# Designing a nanobody against ketosteroid isomerase

The target is ketosteroid isomerase from Niastella yeongjuensis.

Target sequence: MLKNQALIKLAYVAFNARNIDAILEVMHPEVKWPMAWGGGYANGHDEVRDYWEKQWKELDPHVTPVGFRERENGTLEVEVAQLVKDLAGNILFDGKVFHVYVINDGLLQRMEIEQ

Starting nanobody, numbered sequentially rather than by an antibody scheme: QVQLVESGGGLVQAGGSLRLSCAASGRTVNIFNMGWFRQAPGKEREIVGAINLLFGSTYYADSVRGRVTISRDYAQNTVYLQMNSLKPEDTAVYYCAASRSLIRDENISESDFDYWGQGTQVTVSS

Computed backbone of the complex, before any changes:
């Protein structure tokens, strides 16, 4: 699915540039974006913006897609090289995770993080 | 290899407060989570709370919710457990734990954690 891969690559470029408006333009208005523990999501554009703005006050994450796979259930799996630093530049995380997307109407609607 | 050292335990009166510290050393890159467990005499070790170090989100067990706060110092690789309104039922050995696994389940258990400290005693007198 080359069109969906391009959509996700644009979202990651925008994320790494801290361009929230550009990321939200490719997200469904009812997007569900995972937050860690609690099983919860940031729901919709306002909550996603609030979540990332708070995160970036303490953390400097960077995401690089290194592989794409369409799963049998129609979701798009992205292998992601994730680098997270604190604001002083110390590396807190440098490793791989998987982002699994549901895409509807050409927009990112839901993501899950897996290892 | 990650080493975890707890400190700050002791004796405190019911209704009092205590702050525990957990200093992490060694290969601390790629630690997703740090948390606190406790074990009262004759009981199973249970989760108190945890913090995800990539996202900054926290989890607290129902038995302590509203009375504890977990916070982090990135520069010192240290996680704190602030405990308030302590009860005799909070008497236990408190353990710091760390994990390199992404934990997204609300039912966090000790099997989700790879590294453990030796524990620090908290005693709450009535």
């Amino acid at each position: 699915m080359l069109k969906n891969q391009a959509l996700i690559k644009l979202a990651y470029v925008a994320f790494n540039a801290r361009n929230i408006d550009a990321i939200l333009e490719v997200m469904h208005p009812e997007v569900k974006w995972p937050m860690a523990w609690g099983g919860g999501y940031a729901n919709g554009h306002d909550e996603v913006r609030d979540y990332w703005e708070k995160q970036w006050k303490e953390l400097d994450p960077h995401v690089t897609p290194v592989g794409f796979r369409e799963r049998e259930n129609g979701t798009l799996e992205v292998e992601v090289a994730q680098l997270v630093k604190d604001l002083a530049g110390n590396i807190l995380f440098d490793g791989k995770v998987f982002h699994v997307y549901v895409i509807n109407d050409g927009l990112l609607q839901r993501m899950e993080i897996e290892q | 290899q990650v080493q975890l050292v707890e400190s700050g335990g002791g004796l405190v009166q019911a209704g009092g407060s205590l702050r525990l510290s957990c200093a992490a050393s060694g290969r601390t890159v790629n630690i997703f989570n740090m948390g606190w467990f406790r074990q009262a005499p004759g009981k199973e070790r249970e989760i108190v709370g945890a913090i995800n170090l990539l996202f900054g989100s926290t989890y607290y067990a129902d038995s302590v919710r509203g009375r504890v706060t977990i916070s982090r110092d990135y520069a010192q690789n240290t996680v704190y457990l602030q405990m308030n309104s302590l009860k005799p039922e909070d008497t236990a050995v408190y353990y710091c734990a760390a994990s390199r696994s992404l934990i997204r389940d609300e039912n966090i258990s000790e099997s989700d954690f790879d590294y453990w400290g030796q524990g620090t005693q908290v005693t709450v007198s009535s």

All structures and effects on binding here are a prediction model's presumably reasonable guesses, not measurements.

## Mutant 1

The nanobody takes four substitutions: Asn30 to Arg, Phe55 to Met, Ser101 to Glu and Arg104 to Tyr. It is predicted to bind far worse than the starting design. Originally, Asn30 in CDR1 hydrogen-bonds to the target backbone at Leu92 and Asp94, while Phe55 in CDR2 rests against target Ala36, Tyr51 and Ile113. The mutant cannot be placed reliably, and no single substitution can be blamed.

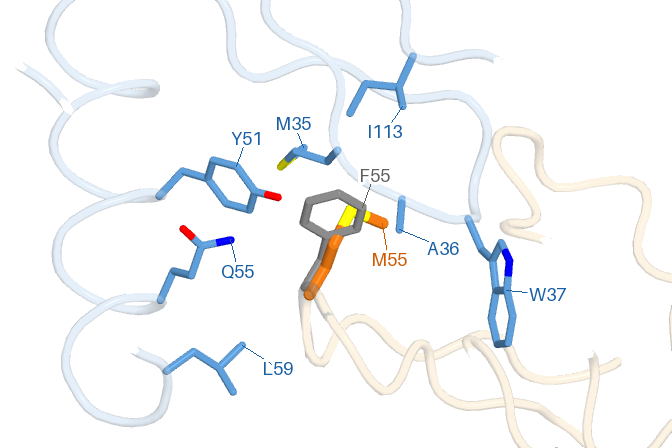
Phe55 to Met, overlaid on the earlier pose, with the old side chain gray, the new one orange and target residues, including Ala36, Tyr51 and Ile113, blue. Here and below, any dashes link polar atoms that lie close in one sampled model; some don't hold up in repeat predictions, and the text doesn't count them.

## Mutant 2

Binder Asn30 changes to Lys alone, and computed binding goes down. Besides its hydrogen bonds, the short amide touches target Phe93. A long, charged side chain may fit that strand less well in this design, but the pose is too uncertain to tell. The starting design remains the current lead.

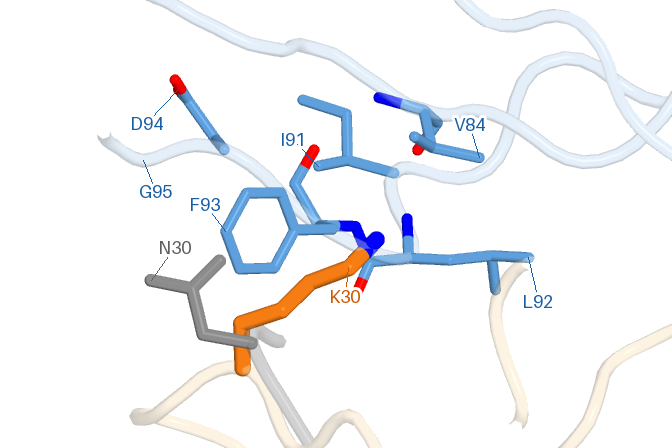
Asn30 to Lys, overlaid on the earlier pose beside target Leu92, Phe93 and Asp94.

## Mutant 3

With Ser57 to Asp in CDR2, the nanobody is expected to be a much stronger binder. Serine only grazes target Ala36 and Trp37. Aspartate hydrogen-bonds to the Ala36 backbone and to target Tyr51, sits against both, and bonds to Trp37 through its own backbone. Its carboxylate, a good hydrogen-bond acceptor, probably anchors CDR2 to this loop and helix. Binder Phe55 also gains a hydrogen bond to target Gln55, and binder Arg104 gains one to target Gly39 plus a salt bridge to Glu112. This mutant becomes the current lead.

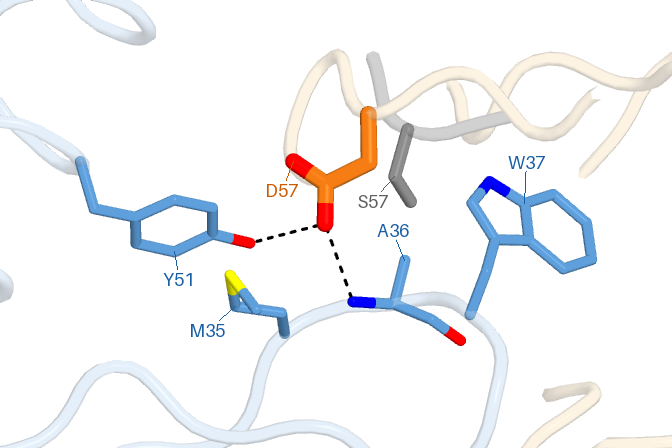
Ser57 to Asp, with target Ala36, Trp37 and Tyr51.

## Mutant 4

This mutant combines Ala50 to Pro, Asn52 to Tyr and Leu53 to Arg in CDR2 with Asp105 to His in CDR3. Computed binding falls sharply, and no dependable pose emerges. In the current lead, Ala50 and Asn52 lie against target Trp37, while the other two hardly reach the target. Proline could distort the backbone and tyrosine could crowd the tryptophan, though neither effect is isolated.

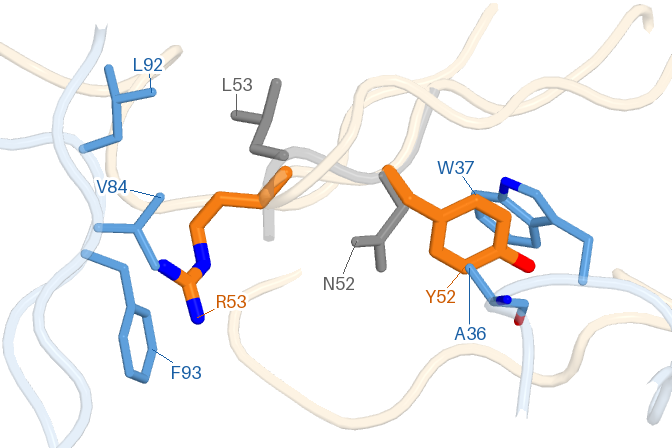
Leu53 to Arg and Asn52 to Tyr, overlaid on the earlier pose near target Trp37, Leu92 and Phe93.

## Mutant 5

Binder Asn30 to Lys returns, now alongside Asp57, and is predicted to bind far worse than the current lead. The model cannot settle on a complex. Asp57 apparently does not make up for disturbing the asparagine's contacts with target Leu92, Phe93 and Asp94.

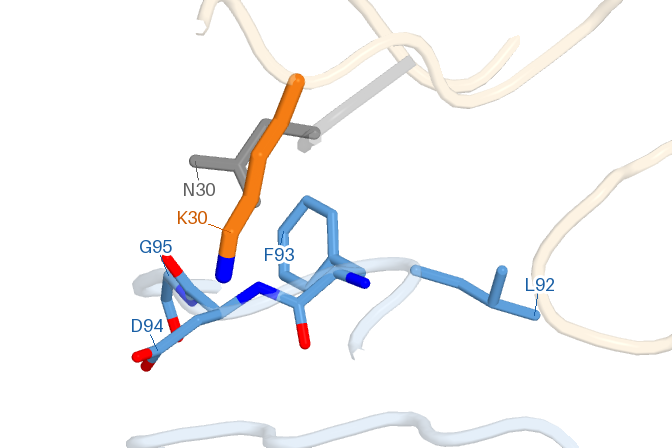
Asn30 to Lys, overlaid on the earlier pose along target Leu92 through Gly95.

## Mutant 6

Changing Asn52 to Leu in CDR2 gives a large drop in computed binding. Asparagine nestles against target Ala36 and Trp37, whereas the mutant has no trustworthy placement. The site may favor a small or polar side chain over a branched hydrocarbon.

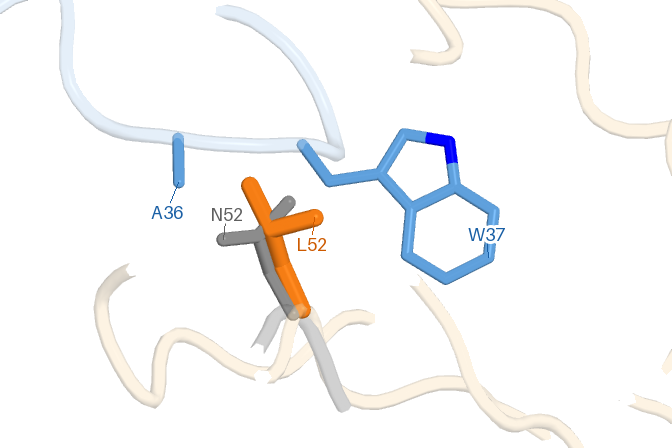
Asn52 to Leu, with target Ala36 and Trp37.

## Mutant 7

Leu102 to Pro in CDR3 is expected to give a weaker binder. Leucine lies along target Ile113, Glu114 and Gln115, with a backbone hydrogen bond to Gln115. Proline, shorter and lacking a backbone NH, only touches Gln115. Binder Arg100 and Arg104 also lose hydrogen bonds, which seems to outweigh Arg104's new contacts with target Ile113.

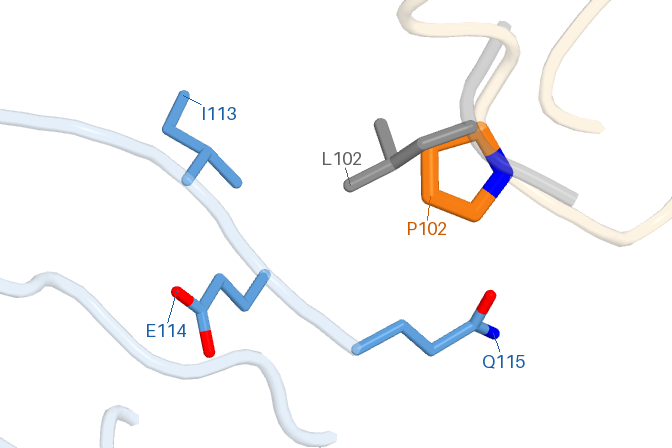
Leu102 to Pro, with target Ile113, Glu114 and Gln115.

## Mutant 8

The binder substitutions are Val29 to Phe, Leu54 to Phe, Asp57 to Tyr and Arg104 to His. Together they are predicted to bind far worse, leaving the pose unresolved. Losing Asp57's carboxylate and Arg104's salt bridge to target Glu112 is a plausible cause, as is added bulk beside target Ile91 and Phe93.

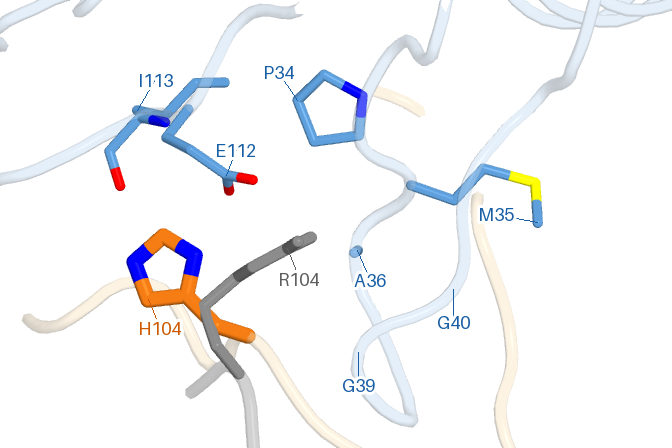
Arg104 to His, overlaid on the earlier pose near target Met35, Gly39 and Glu112.

## Mutant 9

Leu54 to Met in CDR2 sends computed binding up. Leucine touches target Phe93; methionine keeps that contact and reaches target Gln82 too. Its longer, flexible chain may follow the surface of these strands more closely. The mutant becomes the current lead.

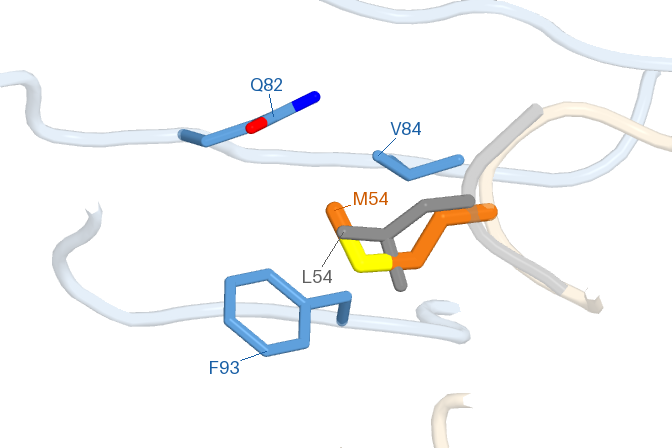
Leu54 to Met, with target Gln82, Val84 and Phe93.

## Mutant 10

With Ser101 to Leu in CDR3, the nanobody is predicted to bind worse. Both residues merely brush target Gln115, so local contacts do not explain this. Farther away, binder Asn30 loses its hold on target Leu92, Phe93 and Asp94, which may cost more than new contacts from binder Val29, Met54 and Arg104 return.

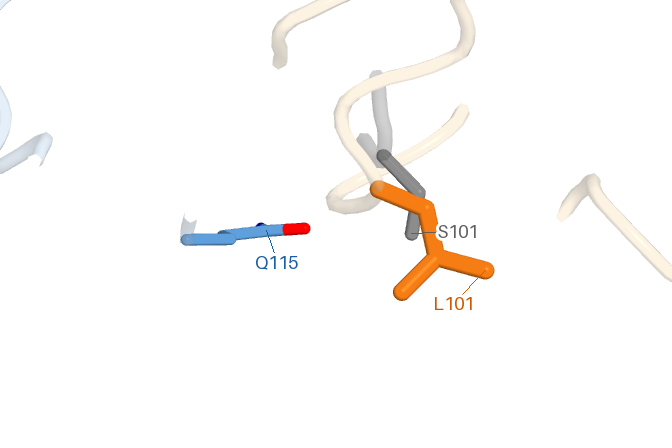
Ser101 to Leu, with target Gln115.

## Mutant 11

Reverting binder Asp57 to Ser is expected to make a much weaker binder. The hydrogen bonds to target Ala36, Trp37 and Tyr51 give way to glancing contact. This mirrors mutant 3 and supports aspartate's role as an anchor.

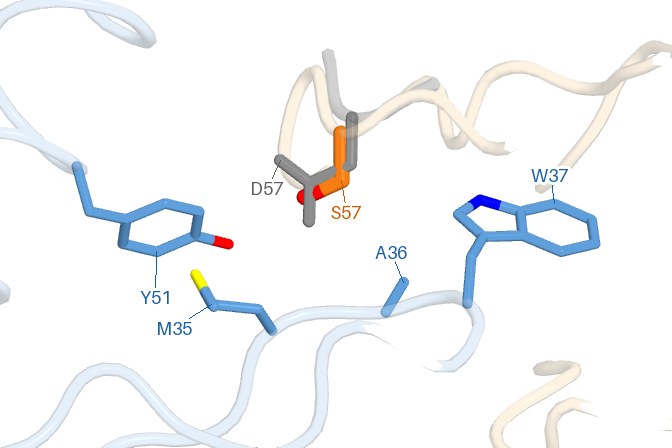
Asp57 to Ser, with target Ala36, Trp37 and Tyr51.

## Mutant 12

CDR2 receives Asn52 to Ser, Leu53 to Ile and Phe55 to Tyr. The mutant is predicted to bind better and becomes the current lead. Ser52 keeps contact with target Trp37 but gives up Ala36, and Ile53 stays peripheral. Tyr55, like phenylalanine, meets target Ala36 and Ile113 and makes a backbone hydrogen bond to Gln55. These contacts neither explain the gain nor single out a substitution.

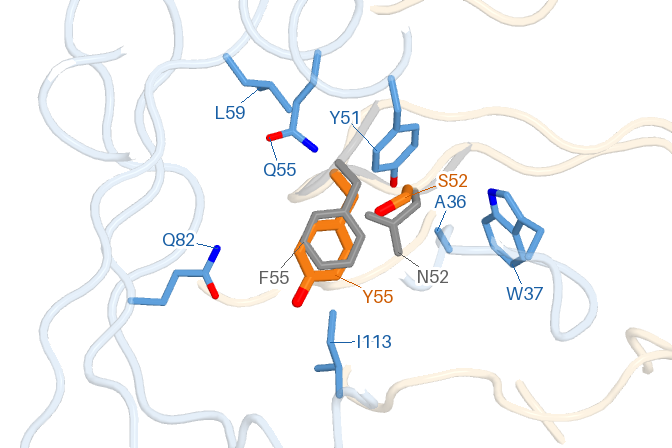
Phe55 to Tyr and Asn52 to Ser, with target Ala36, Trp37, Gln55 and Ile113.

## Mutant 13

Returning binder Met54 to Leu leaves computed binding about the same. Contacts with target Gln82 and Val84 disappear while Phe93 stays covered, so methionine's extra reach seems to matter less in the altered CDR2. The current lead keeps Met54.

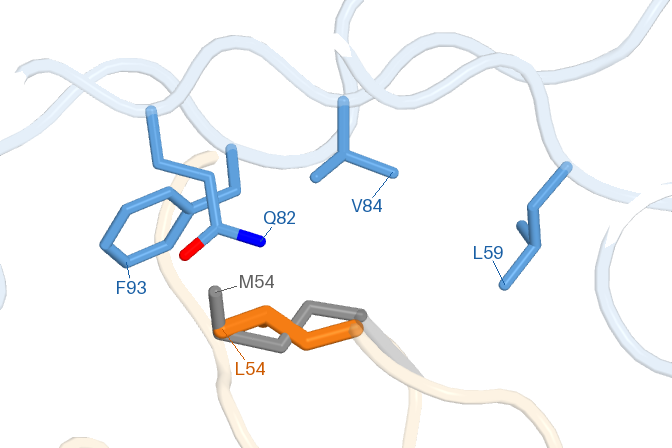
Met54 to Leu, with target Gln82, Val84 and Phe93.

## Mutant 14

The nanobody takes Ala50 to Leu, Tyr55 to Glu, Asp105 to Gln and Glu106 to Tyr. Computed binding drops steeply. Leu50 still meets target Trp37 and Tyr106 settles on target Gly38, but Glu55 only skims the surface its aromatic predecessor covered. A carboxylate probably suits nonpolar target Ala36 and Ile113 poorly, although the other substitutions may contribute. Binder Arg104 also loses its salt bridge.

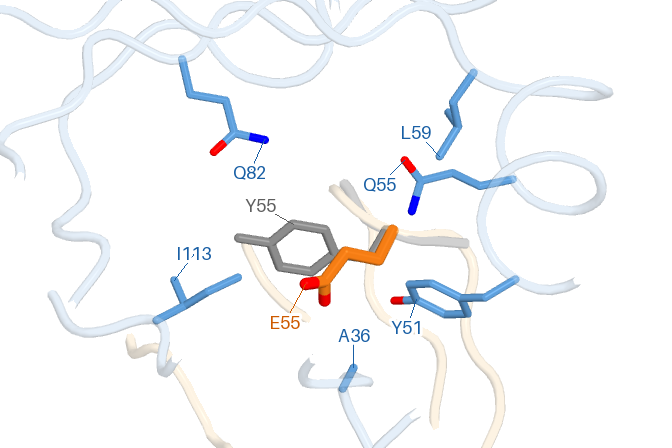
Tyr55 to Glu, with target Ala36, Tyr51, Gln55 and Ile113.

## Mutant 15

Asp57 to Asn in CDR2 joins Leu102 to Val, Ile103 to Asn and Ile108 to Tyr in CDR3. The result is expected to be a far weaker binder and has no credible pose. The substitutions remove the anchor's charge, shorten the side chain lying along target Ile113, and replace two aliphatic partners of target Trp37. Any of these could matter.

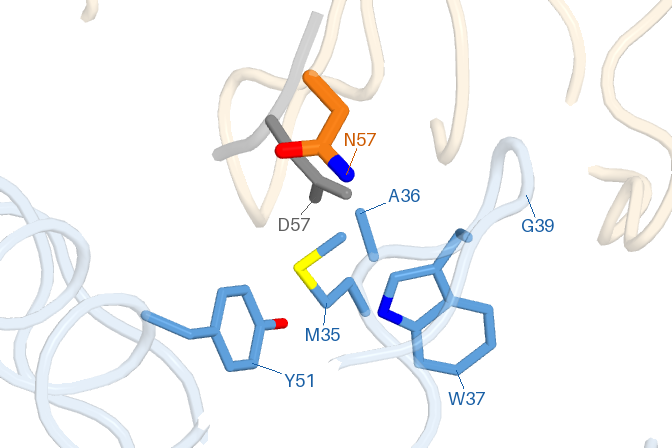
Asp57 to Asn, with target Ala36, Trp37 and Tyr51.

## Mutant 16

The binder changes are Asn30 to Lys, Met54 to Leu, Thr58 to Pro and Asn107 to Asp. Computed binding goes up, making this the current lead. Lys30 retains only the hydrogen bond to target Asp94, with which binder Val29 now pairs backbone to backbone. Leu54 keeps contact with target Phe93, Pro58 scarcely reaches target Trp37, and Asp107 has no lasting contact. Binder Arg104 loses its salt bridge, which therefore looks dispensable.

The contacts do not clearly explain the gain. Since Lys30 alone is twice predicted to bind worse, its effect appears to depend on the surrounding sequence.

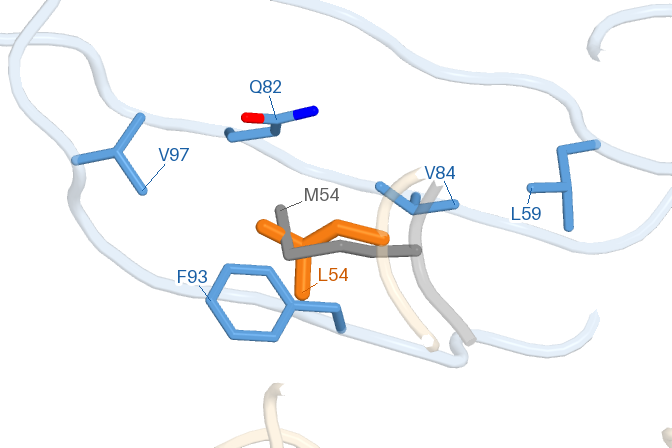
Met54 to Leu, with target Gln82, Val84, Phe93 and Val97.

## Mutant 17

With Tyr55 to Lys, Tyr59 to Ile, Arg104 to Asn and Ile108 to Phe, the nanobody is predicted to bind far worse. Its placement is uncertain. In the current lead, Tyr55 covers target Ala36 and Ile113 and hydrogen-bonds to Gln82, Tyr59 and Ile108 touch target Trp37, and Arg104 bonds to the target backbone at Met35 and Ala36. Disturbing these together likely loosens the grip on that loop.

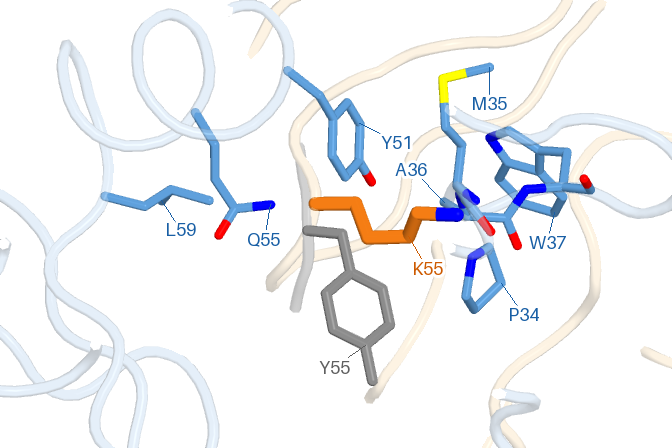
Tyr55 to Lys, overlaid on the earlier pose near target Ala36, Tyr51 and Gln55.

## Final design and what the target wants

Mutant 16 is the best design overall and is predicted to bind far better than the start. It carries Asn30 to Lys, Asn52 to Ser, Leu53 to Ile, Phe55 to Tyr, Ser57 to Asp, Thr58 to Pro and Asn107 to Asp.

Final sequence: QVQLVESGGGLVQAGGSLRLSCAASGRTVKIFNMGWFRQAPGKEREIVGAISILYGDPYYADSVRGRVTISRDYAQNTVYLQMNSLKPEDTAVYYCAASRSLIRDEDISESDFDYWGQGTQVTVSS

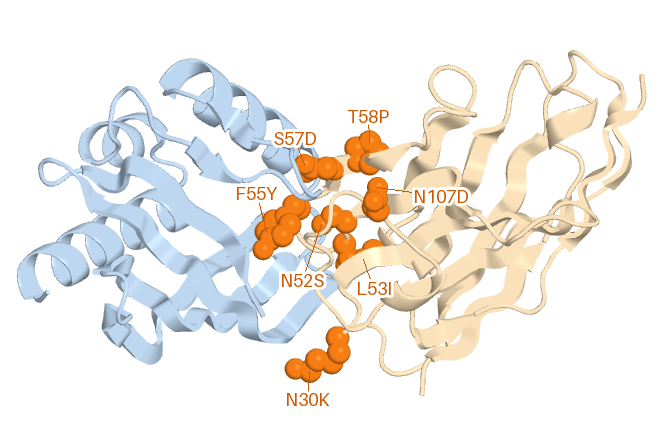
The final complex, with the target pale blue, the binder pale orange and side chains that differ from the start as orange spheres.

The predictions most clearly favor aspartate at binder position 57, hydrogen-bonded to target Ala36, Trp37 and Tyr51. Around target Trp37, they favor a small polar residue at binder position 52 and, on weaker evidence from combined substitutions, keeping binder Ala50, Tyr59, Ile103 and Ile108.

Elsewhere on the binder, the favored designs have an aromatic ring at 55 against target Ala36 and Ile113, leucine or methionine at 54 against target Phe93, and leucine at 102 along the target's last three residues. They also keep hydrogen bonds from CDR1 to the target's Asp94 strand, and from binder Arg104 to the target's Met35 loop.

The predictions argue against binder Leu52, Ser57, Leu101 and Pro102, and against introducing Lys30 alone. Charged residues at 55 also look unfavorable, though they appear only alongside other substitutions.